Side-chain preferences of a nanobody modelled against a Deinococcus VapC toxin

An aspartate projected from a helix of the target, a type II toxin-antitoxin system VapC family toxin from Deinococcus, and placed a negative charge beside a surface rich in leucine and valine. A nanobody facing this surface was edited stepwise, each variant being built from and compared with the incumbent, the best design so far. All structures and outcomes were computed, and none was measured experimentally.

The target sequence was: MTTLAYLDTNALVKLYLPEAGGEEVVKLLDVVDGVVTSTLSYPESRSVFARALDRGLLGEEKYTEVLLAFEQDWPLAVRIEMTETIYRRAGDLMKPHPRLRTMDAVHLASALEAHRKYKLRFLTFDKVLREAAVALLGKKTVE

The starting binder was: QVQLQESGGGLVQAGGSLRLSCAASGNIFDSFKMGWYRQAPGKEREFVAAILLVSITKYADSVKGRFTISRDNAKNTVYLQMNSLKPEDTAVYYCASGSGDYWGQGTQVTVSS

Predicted starting complex, target first:
């Protein structure tokens, strides 16, 4: 049975940047069969890398290395498209979970879609998103 | 139907190097962890190395620092670069999916002392 780690953007980028929590992401990936995320994670991750360069957290050489690694990894992830089903589901999450941000709701809607086909282990470092994920995916599915 | 085909095995002297290749047919390679396993005569098959993302790899303690797993997505191929080979590395090496659903037929590696 295939088990995938769902990573939101903040968890995903920890694989490439020297940020706290990266070890937890790596440990999870050691015990799963693959990675799943939203296609939204692509532009979100690119924004994080660009801001890291702009703020001086990365030099030009390191930025180039990070981007190359990310681009090599991106096709290896299962990528959930932002279809009409996904964004309507994300919208439906807002009333019962009014503290979710738009991007968090898209991630949760995408995770719900992936869970129809795969056993998931959902990892986020955002407390509000984690609480909503527990409510919708179940405590055993959420890290 | 997914098929895995290993190549690159052979006879090598201790201290030498070999590079194994595993060609995968189909799309399943793109989204799943791939691994190398080995089986010496009379022993159980054991884990050698796995790769999920380009930089997300795992190695058995016995091969750390000597073996390197990598993948080339354009060629649907996983590699095992084996350096500083020892006689105890002698085995049939198998490429496999991380889920264990697909295995190659194996390639023989023999390391002479």

Residues were numbered sequentially along each chain, not by an antibody scheme.

The first variant carried L53→F in CDR2, where the leucine rested against target D73 and L76. Following this edit, the binder was predicted to bind more strongly, and it became the incumbent. F53 kept those contacts and also reached target L15, L29 and V35, suggesting that the ring filled a hydrophobic hollow that leucine could not span.

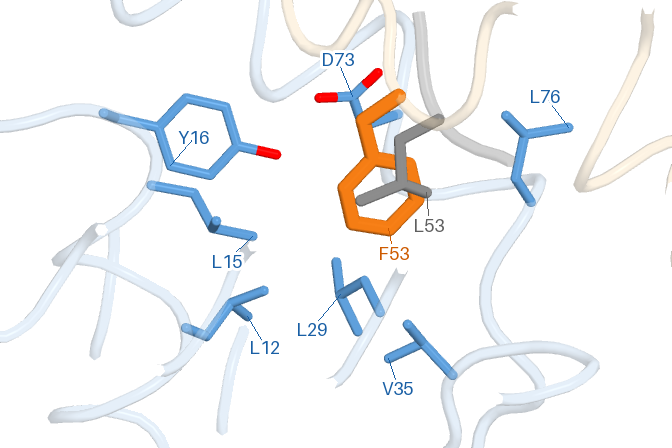
L53→F, with the old side chain in gray, the new in orange, and target residues including L15, L29, V35 and L76 in blue. The close-ups each come from a single predicted structure, whose polar contacts are dashed; the text counts only contacts that most of the models share.

I28→M/F53→N replaced that ring together with a CDR1 isoleucine that touched target L76. The modelled interface was plausibly far less stable, and both edits were dropped. M28 lay against target P75, while N53 hydrogen-bonded to target D73 but left the hydrophobic residues uncovered. Emptying the hollow was the likely cause, although neither edit was tested alone.

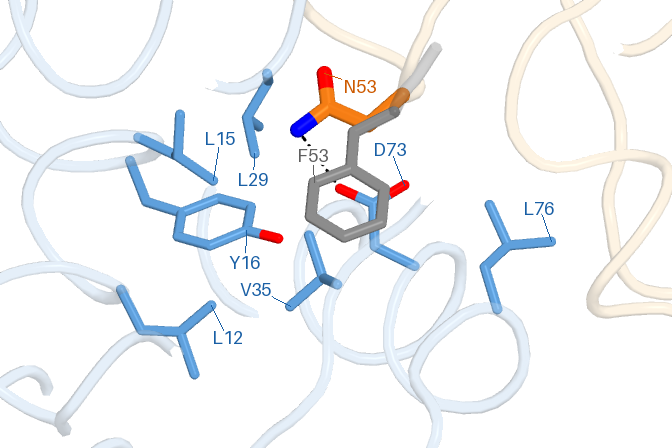
F53→N among target L15, L29, V35, D73 and L76.

K33→E reversed the charge of a CDR1 lysine that lay against target D30, the helical aspartate, and hydrogen-bonded to the backbone of target D30 and V32. The change seemed to hurt predicted binding, so the lysine stayed. E33 lacked those bonds and brought its carboxylate close to target D30, where repulsion probably added to the loss.

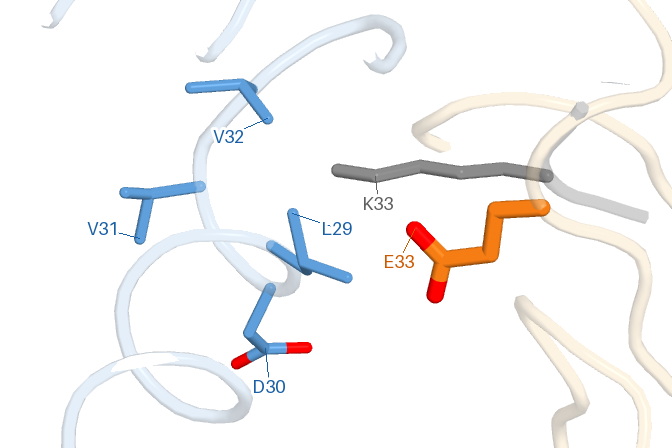
K33→E beside target L29, D30, V31 and V32.

I56→R altered a CDR2 residue in contact with target V26. The variant's predicted affinity decreased, and it was set aside. R56 gave up that contact for a hydrogen bond to the backbone of target L15, perhaps too little compensation for placing a charge against nonpolar side chains.

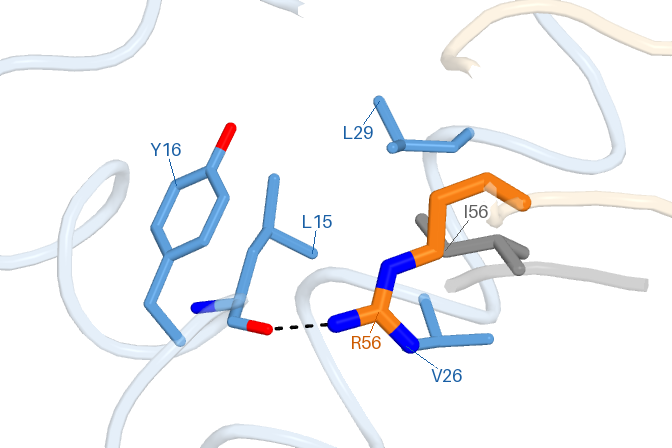
I56→R near target L15, Y16, V26 and L29.

K33→H returned to the lysine that bonded to the backbone of target D30 and V32. The change hurt binding in the model and was not kept. The pose shifted, with H33 bonding to the backbone of target L29 and D33, and binder V54 and N73 losing contacts with target Q72. The shorter, largely neutral histidine may have been unable to reproduce the reach and charge of lysine.

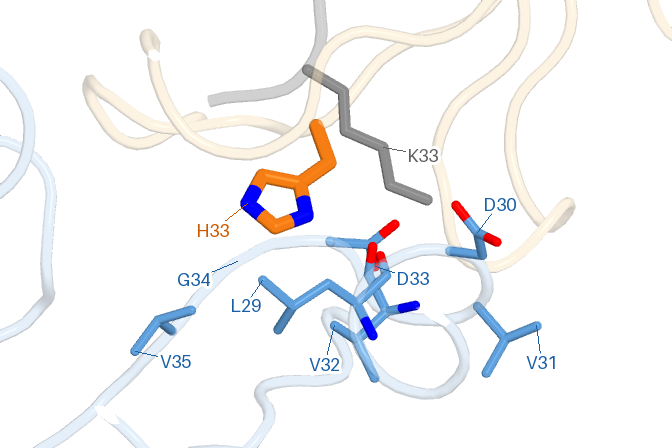
K33→H along the target segment from L29 to V35.

L52→I moved the branch point of a CDR2 side chain that rested on target L29. With this edit, the binder was expected to bind more strongly, and it became the incumbent. I52 still met target L29, but binder F32 now did so too, and binder F29 reached target L76 and A77. The benefit therefore appeared indirect, possibly arising from a better seating of CDR1.

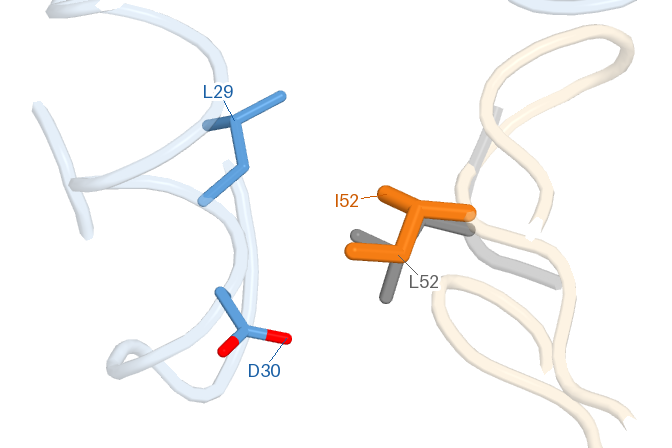
L52→I beside target L29 and D30.

I28→L/I52→V changed the isoleucines touching target L76 and L29, respectively. The computed interface was plausibly less stable, and the incumbent stood. L28 only grazed target Y118. V52 retained its partner, but binder F53 lost target L29 and binder F29 lost target L76 and A77. Packing seemed to have loosened across both loops, though the cost could not be assigned to either edit.

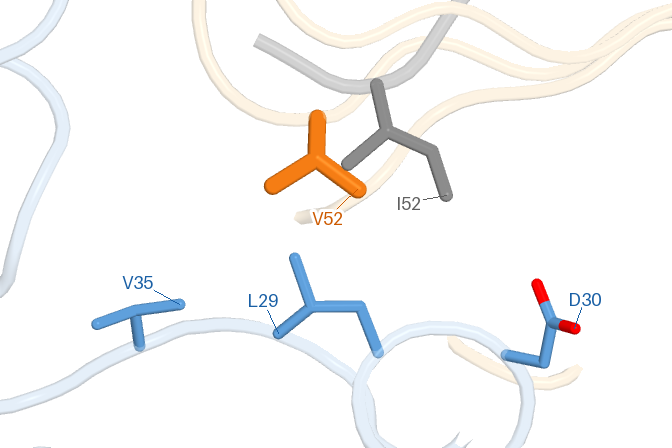
I52→V near target L29, D30 and V35.

F32→I/F53→Y altered the CDR1 ring that covered target L29, D33, G34 and V35, together with the CDR2 ring in the hollow. The pair seemed to hurt the predicted interaction and was discarded. Y53 kept the partners of phenylalanine, whereas I32 touched only target G34. Reduced coverage was one plausible explanation, but burial of the tyrosine hydroxyl could also have contributed.

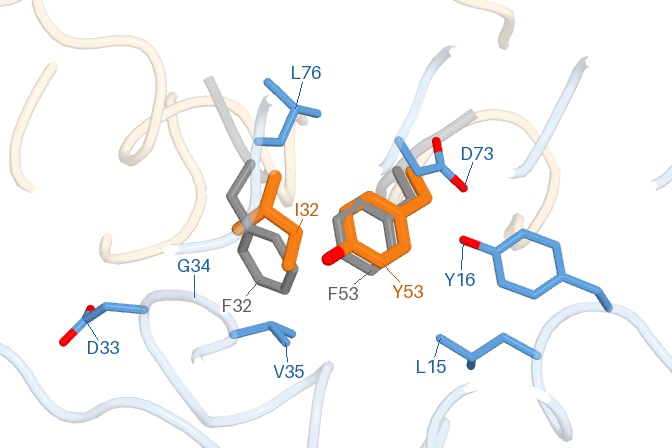
F32→I/F53→Y with target L15, D33, G34, V35, D73 and L76.

F32→M/S99→I replaced the same CDR1 ring and a CDR3 serine that only brushed target D33. Computed affinity fell, and neither edit was retained. I99 met target V32, while M32 touched target G34 and V35 but no longer L29 or D33. A flexible chain may have substituted poorly for a flat ring, although its effect was not isolated.

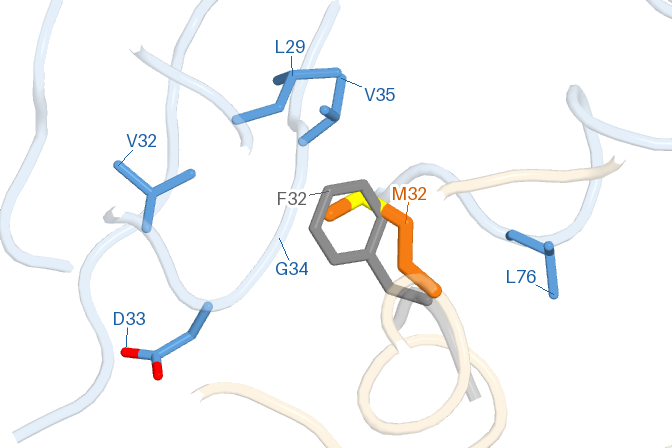
F32→M with target L29, D33, G34 and V35.

G100→L added a side chain at a CDR3 position with no persistent target contact. The change was roughly neutral for predicted binding, and glycine was retained. L100 likewise found no lasting partner, which probably explained the indifference, although binder I28 lost its contact with target L76.

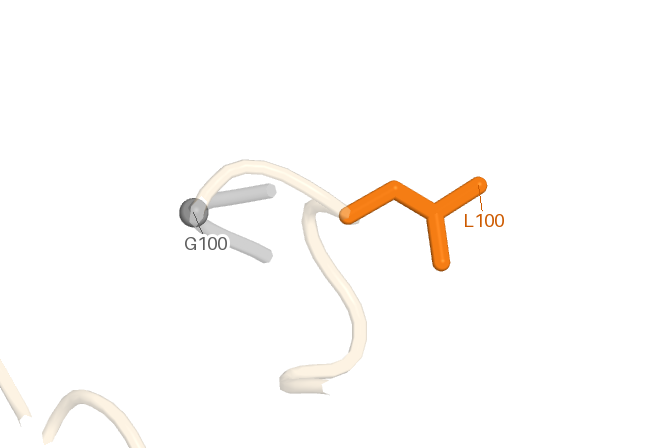
G100→L, with the old binder laid onto the new pose and no target residue close enough to be drawn.

D30→Y/S55→V changed binder residues in CDR1 and CDR2, neither of which had engaged the target consistently. Following these edits, the binder was predicted to bind more strongly, and both passed into the incumbent. Y30 still had no regular partner, but V55 met target Y16 and binder I56 gained target L15. Binder F29 moved from target L76 and A77 to T2 and L4. Valine plausibly extended the hydrophobic face of CDR2, though an indirect contribution from the tyrosine could not be excluded.

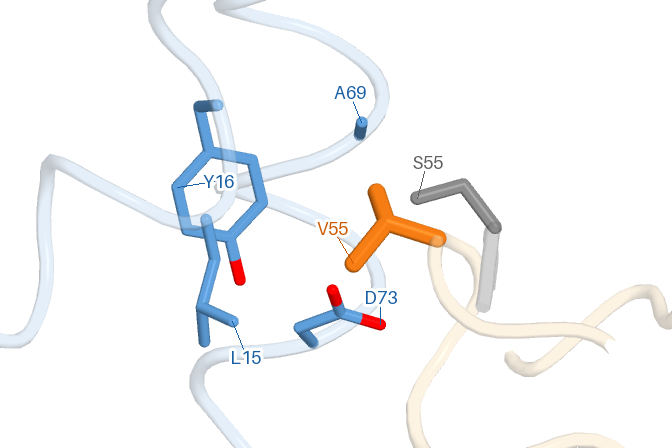
S55→V near target L15, Y16, A69 and D73.

F32→E put an acid in place of the ring lying across target L29, D33, G34 and V35. The modelled interface was plausibly much less stable, and the edit was rejected. E32 touched only target G34 and L76, while binder F29 lost target T2 and L4. A carboxylate was probably costly to bury against nonpolar groups and backbone carbonyls, particularly near target D33.

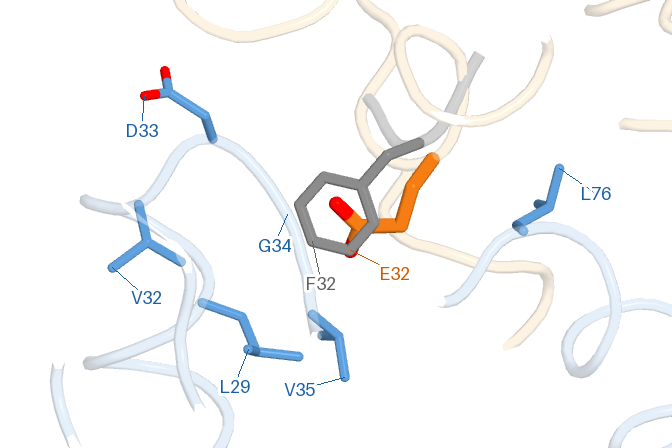
F32→E with target L29, D33, G34, V35 and L76.

S31→F/F32→H changed that ring again, along with a neighbouring serine in marginal contact with target L76. The combination seemed to hurt modelled binding and was not adopted. F31 remained marginal. H32 preserved the partners of phenylalanine and added hydrogen bonds to the backbone of target L29 and D33, but binder K33 lost its bonds to target L29 and V32. The polar ring may have competed with the lysine, although the edits were not separated.

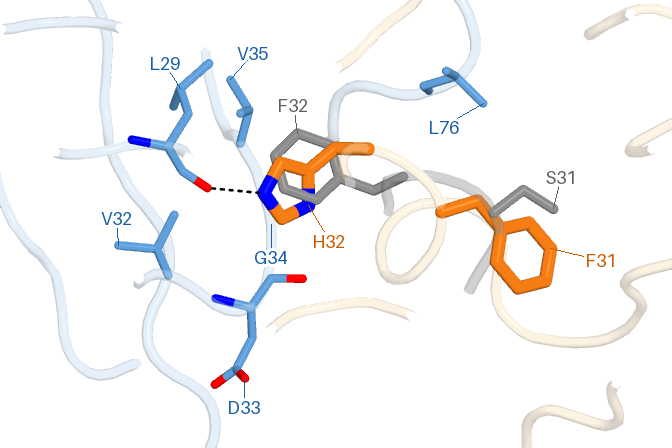
S31→F/F32→H beside target L29, V32, D33, G34, V35 and L76.

F29→W enlarged a CDR1 ring that sat against target T2, L4 and V78. The variant's predicted affinity decreased, so phenylalanine remained. W29 kept those partners and also reached target G34 and Y118. The contacts did not explain the decline.

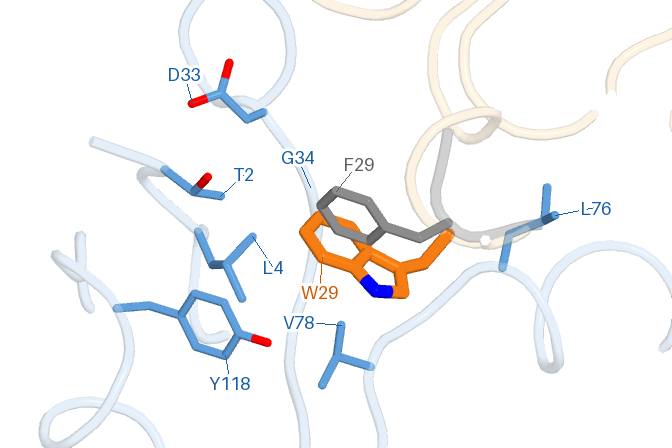
F29→W among target T2, L4, G34, V78 and Y118.

F32→D introduced a short acid where the ring covered target L29 and D33 to V35. The change hurt computed binding severely and was discarded. D32 touched only target L76, and binder I28 and F29 also lost contacts. As with glutamate, a charge here appeared to unseat the surrounding part of CDR1.

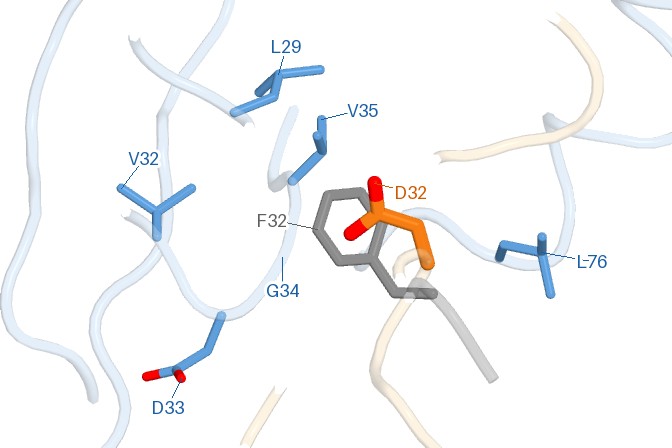
F32→D with target L29, D33, G34, V35 and L76.

V54→T altered a CDR2 valine that touched target A69 and D73 and bonded to the latter through its own backbone. The binder was predicted to bind about as strongly as before, and the incumbent was unchanged. T54 added a side-chain hydrogen bond to target D73 but lost target A69, so the polar gain and nonpolar loss may have cancelled.

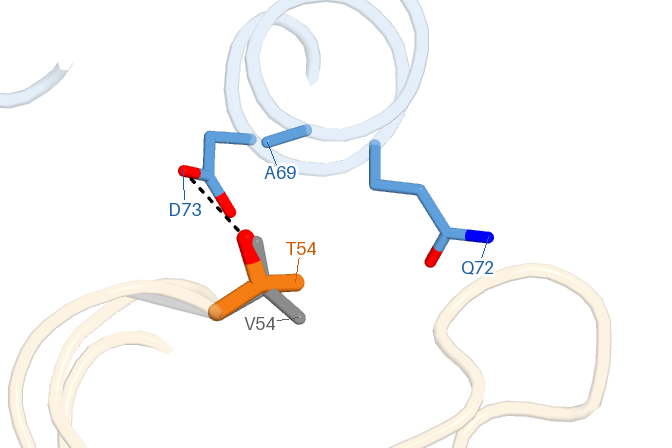
V54→T beside target A69, Q72 and D73.

F32→L placed an aliphatic side chain where the ring met target L29, D33, G34 and V35. The predicted interface was plausibly less stable, and phenylalanine was kept. L32 reached only target G34 and V35, and binder K33 traded its bonds to the backbone of target L29 and V32 for a salt bridge with target D30. Hydrophobicity alone thus seemed insufficient without the breadth of the ring.

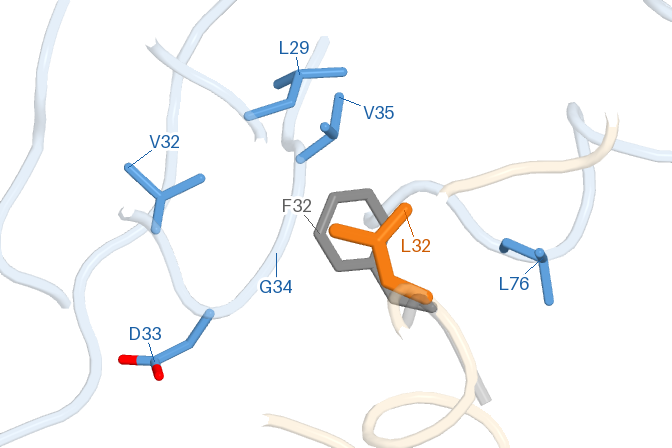
F32→L with target L29, V32, D33, G34 and V35.

The best design overall carried D30→Y/L52→I/L53→F/S55→V. It was predicted to bind far better than the starting nanobody, and its interface was modelled with confidence.

Its sequence was: QVQLQESGGGLVQAGGSLRLSCAASGNIFYSFKMGWYRQAPGKEREFVAAIIFVVITKYADSVKGRFTISRDNAKNTVYLQMNSLKPEDTAVYYCASGSGDYWGQGTQVTVSS

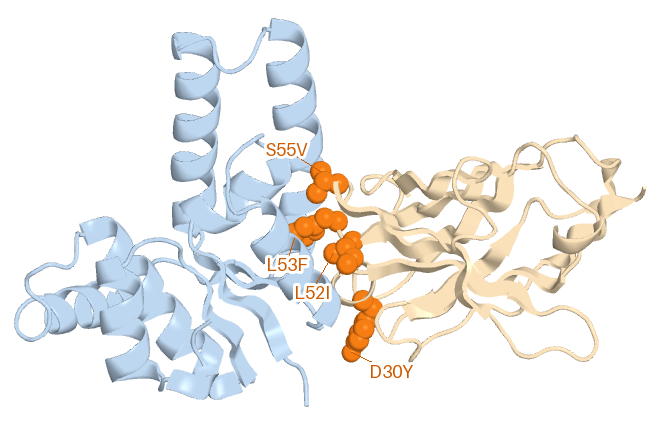
The whole final complex, with the target in pale blue, the binder in pale orange and the side chains that differ from the start as orange spheres.

Taken together, the predictions favoured a largely hydrophobic face built from CDR1 and CDR2, with little part for CDR3. At its centre were phenylalanines at binder position 53, among target L15, L29, V35 and L76, and at position 32, across target L29 and D33 to V35. Around them, the preferred binder had isoleucine at 52 and 56, phenylalanine rather than tryptophan at 29, and valine at 55, the last tested only alongside Y30. Position 54 accepted valine or threonine. Polar contacts completed the interface, with lysine favoured at binder position 33 for bonding to the target backbone, while the unedited binder residues K58 and N73 engaged target D30 and Q72, respectively.

The predictions weighed heavily against acids at binder position 32, and against the variant that included asparagine at 53. They also disfavoured every other variant lacking F32, as well as glutamate or histidine at 33 and arginine at 56. Added bulk or an extra hydrogen bond was no assurance of improvement, and the models instead favoured nonpolar side chains shaped to the surface, with positive charge retained beside target D30.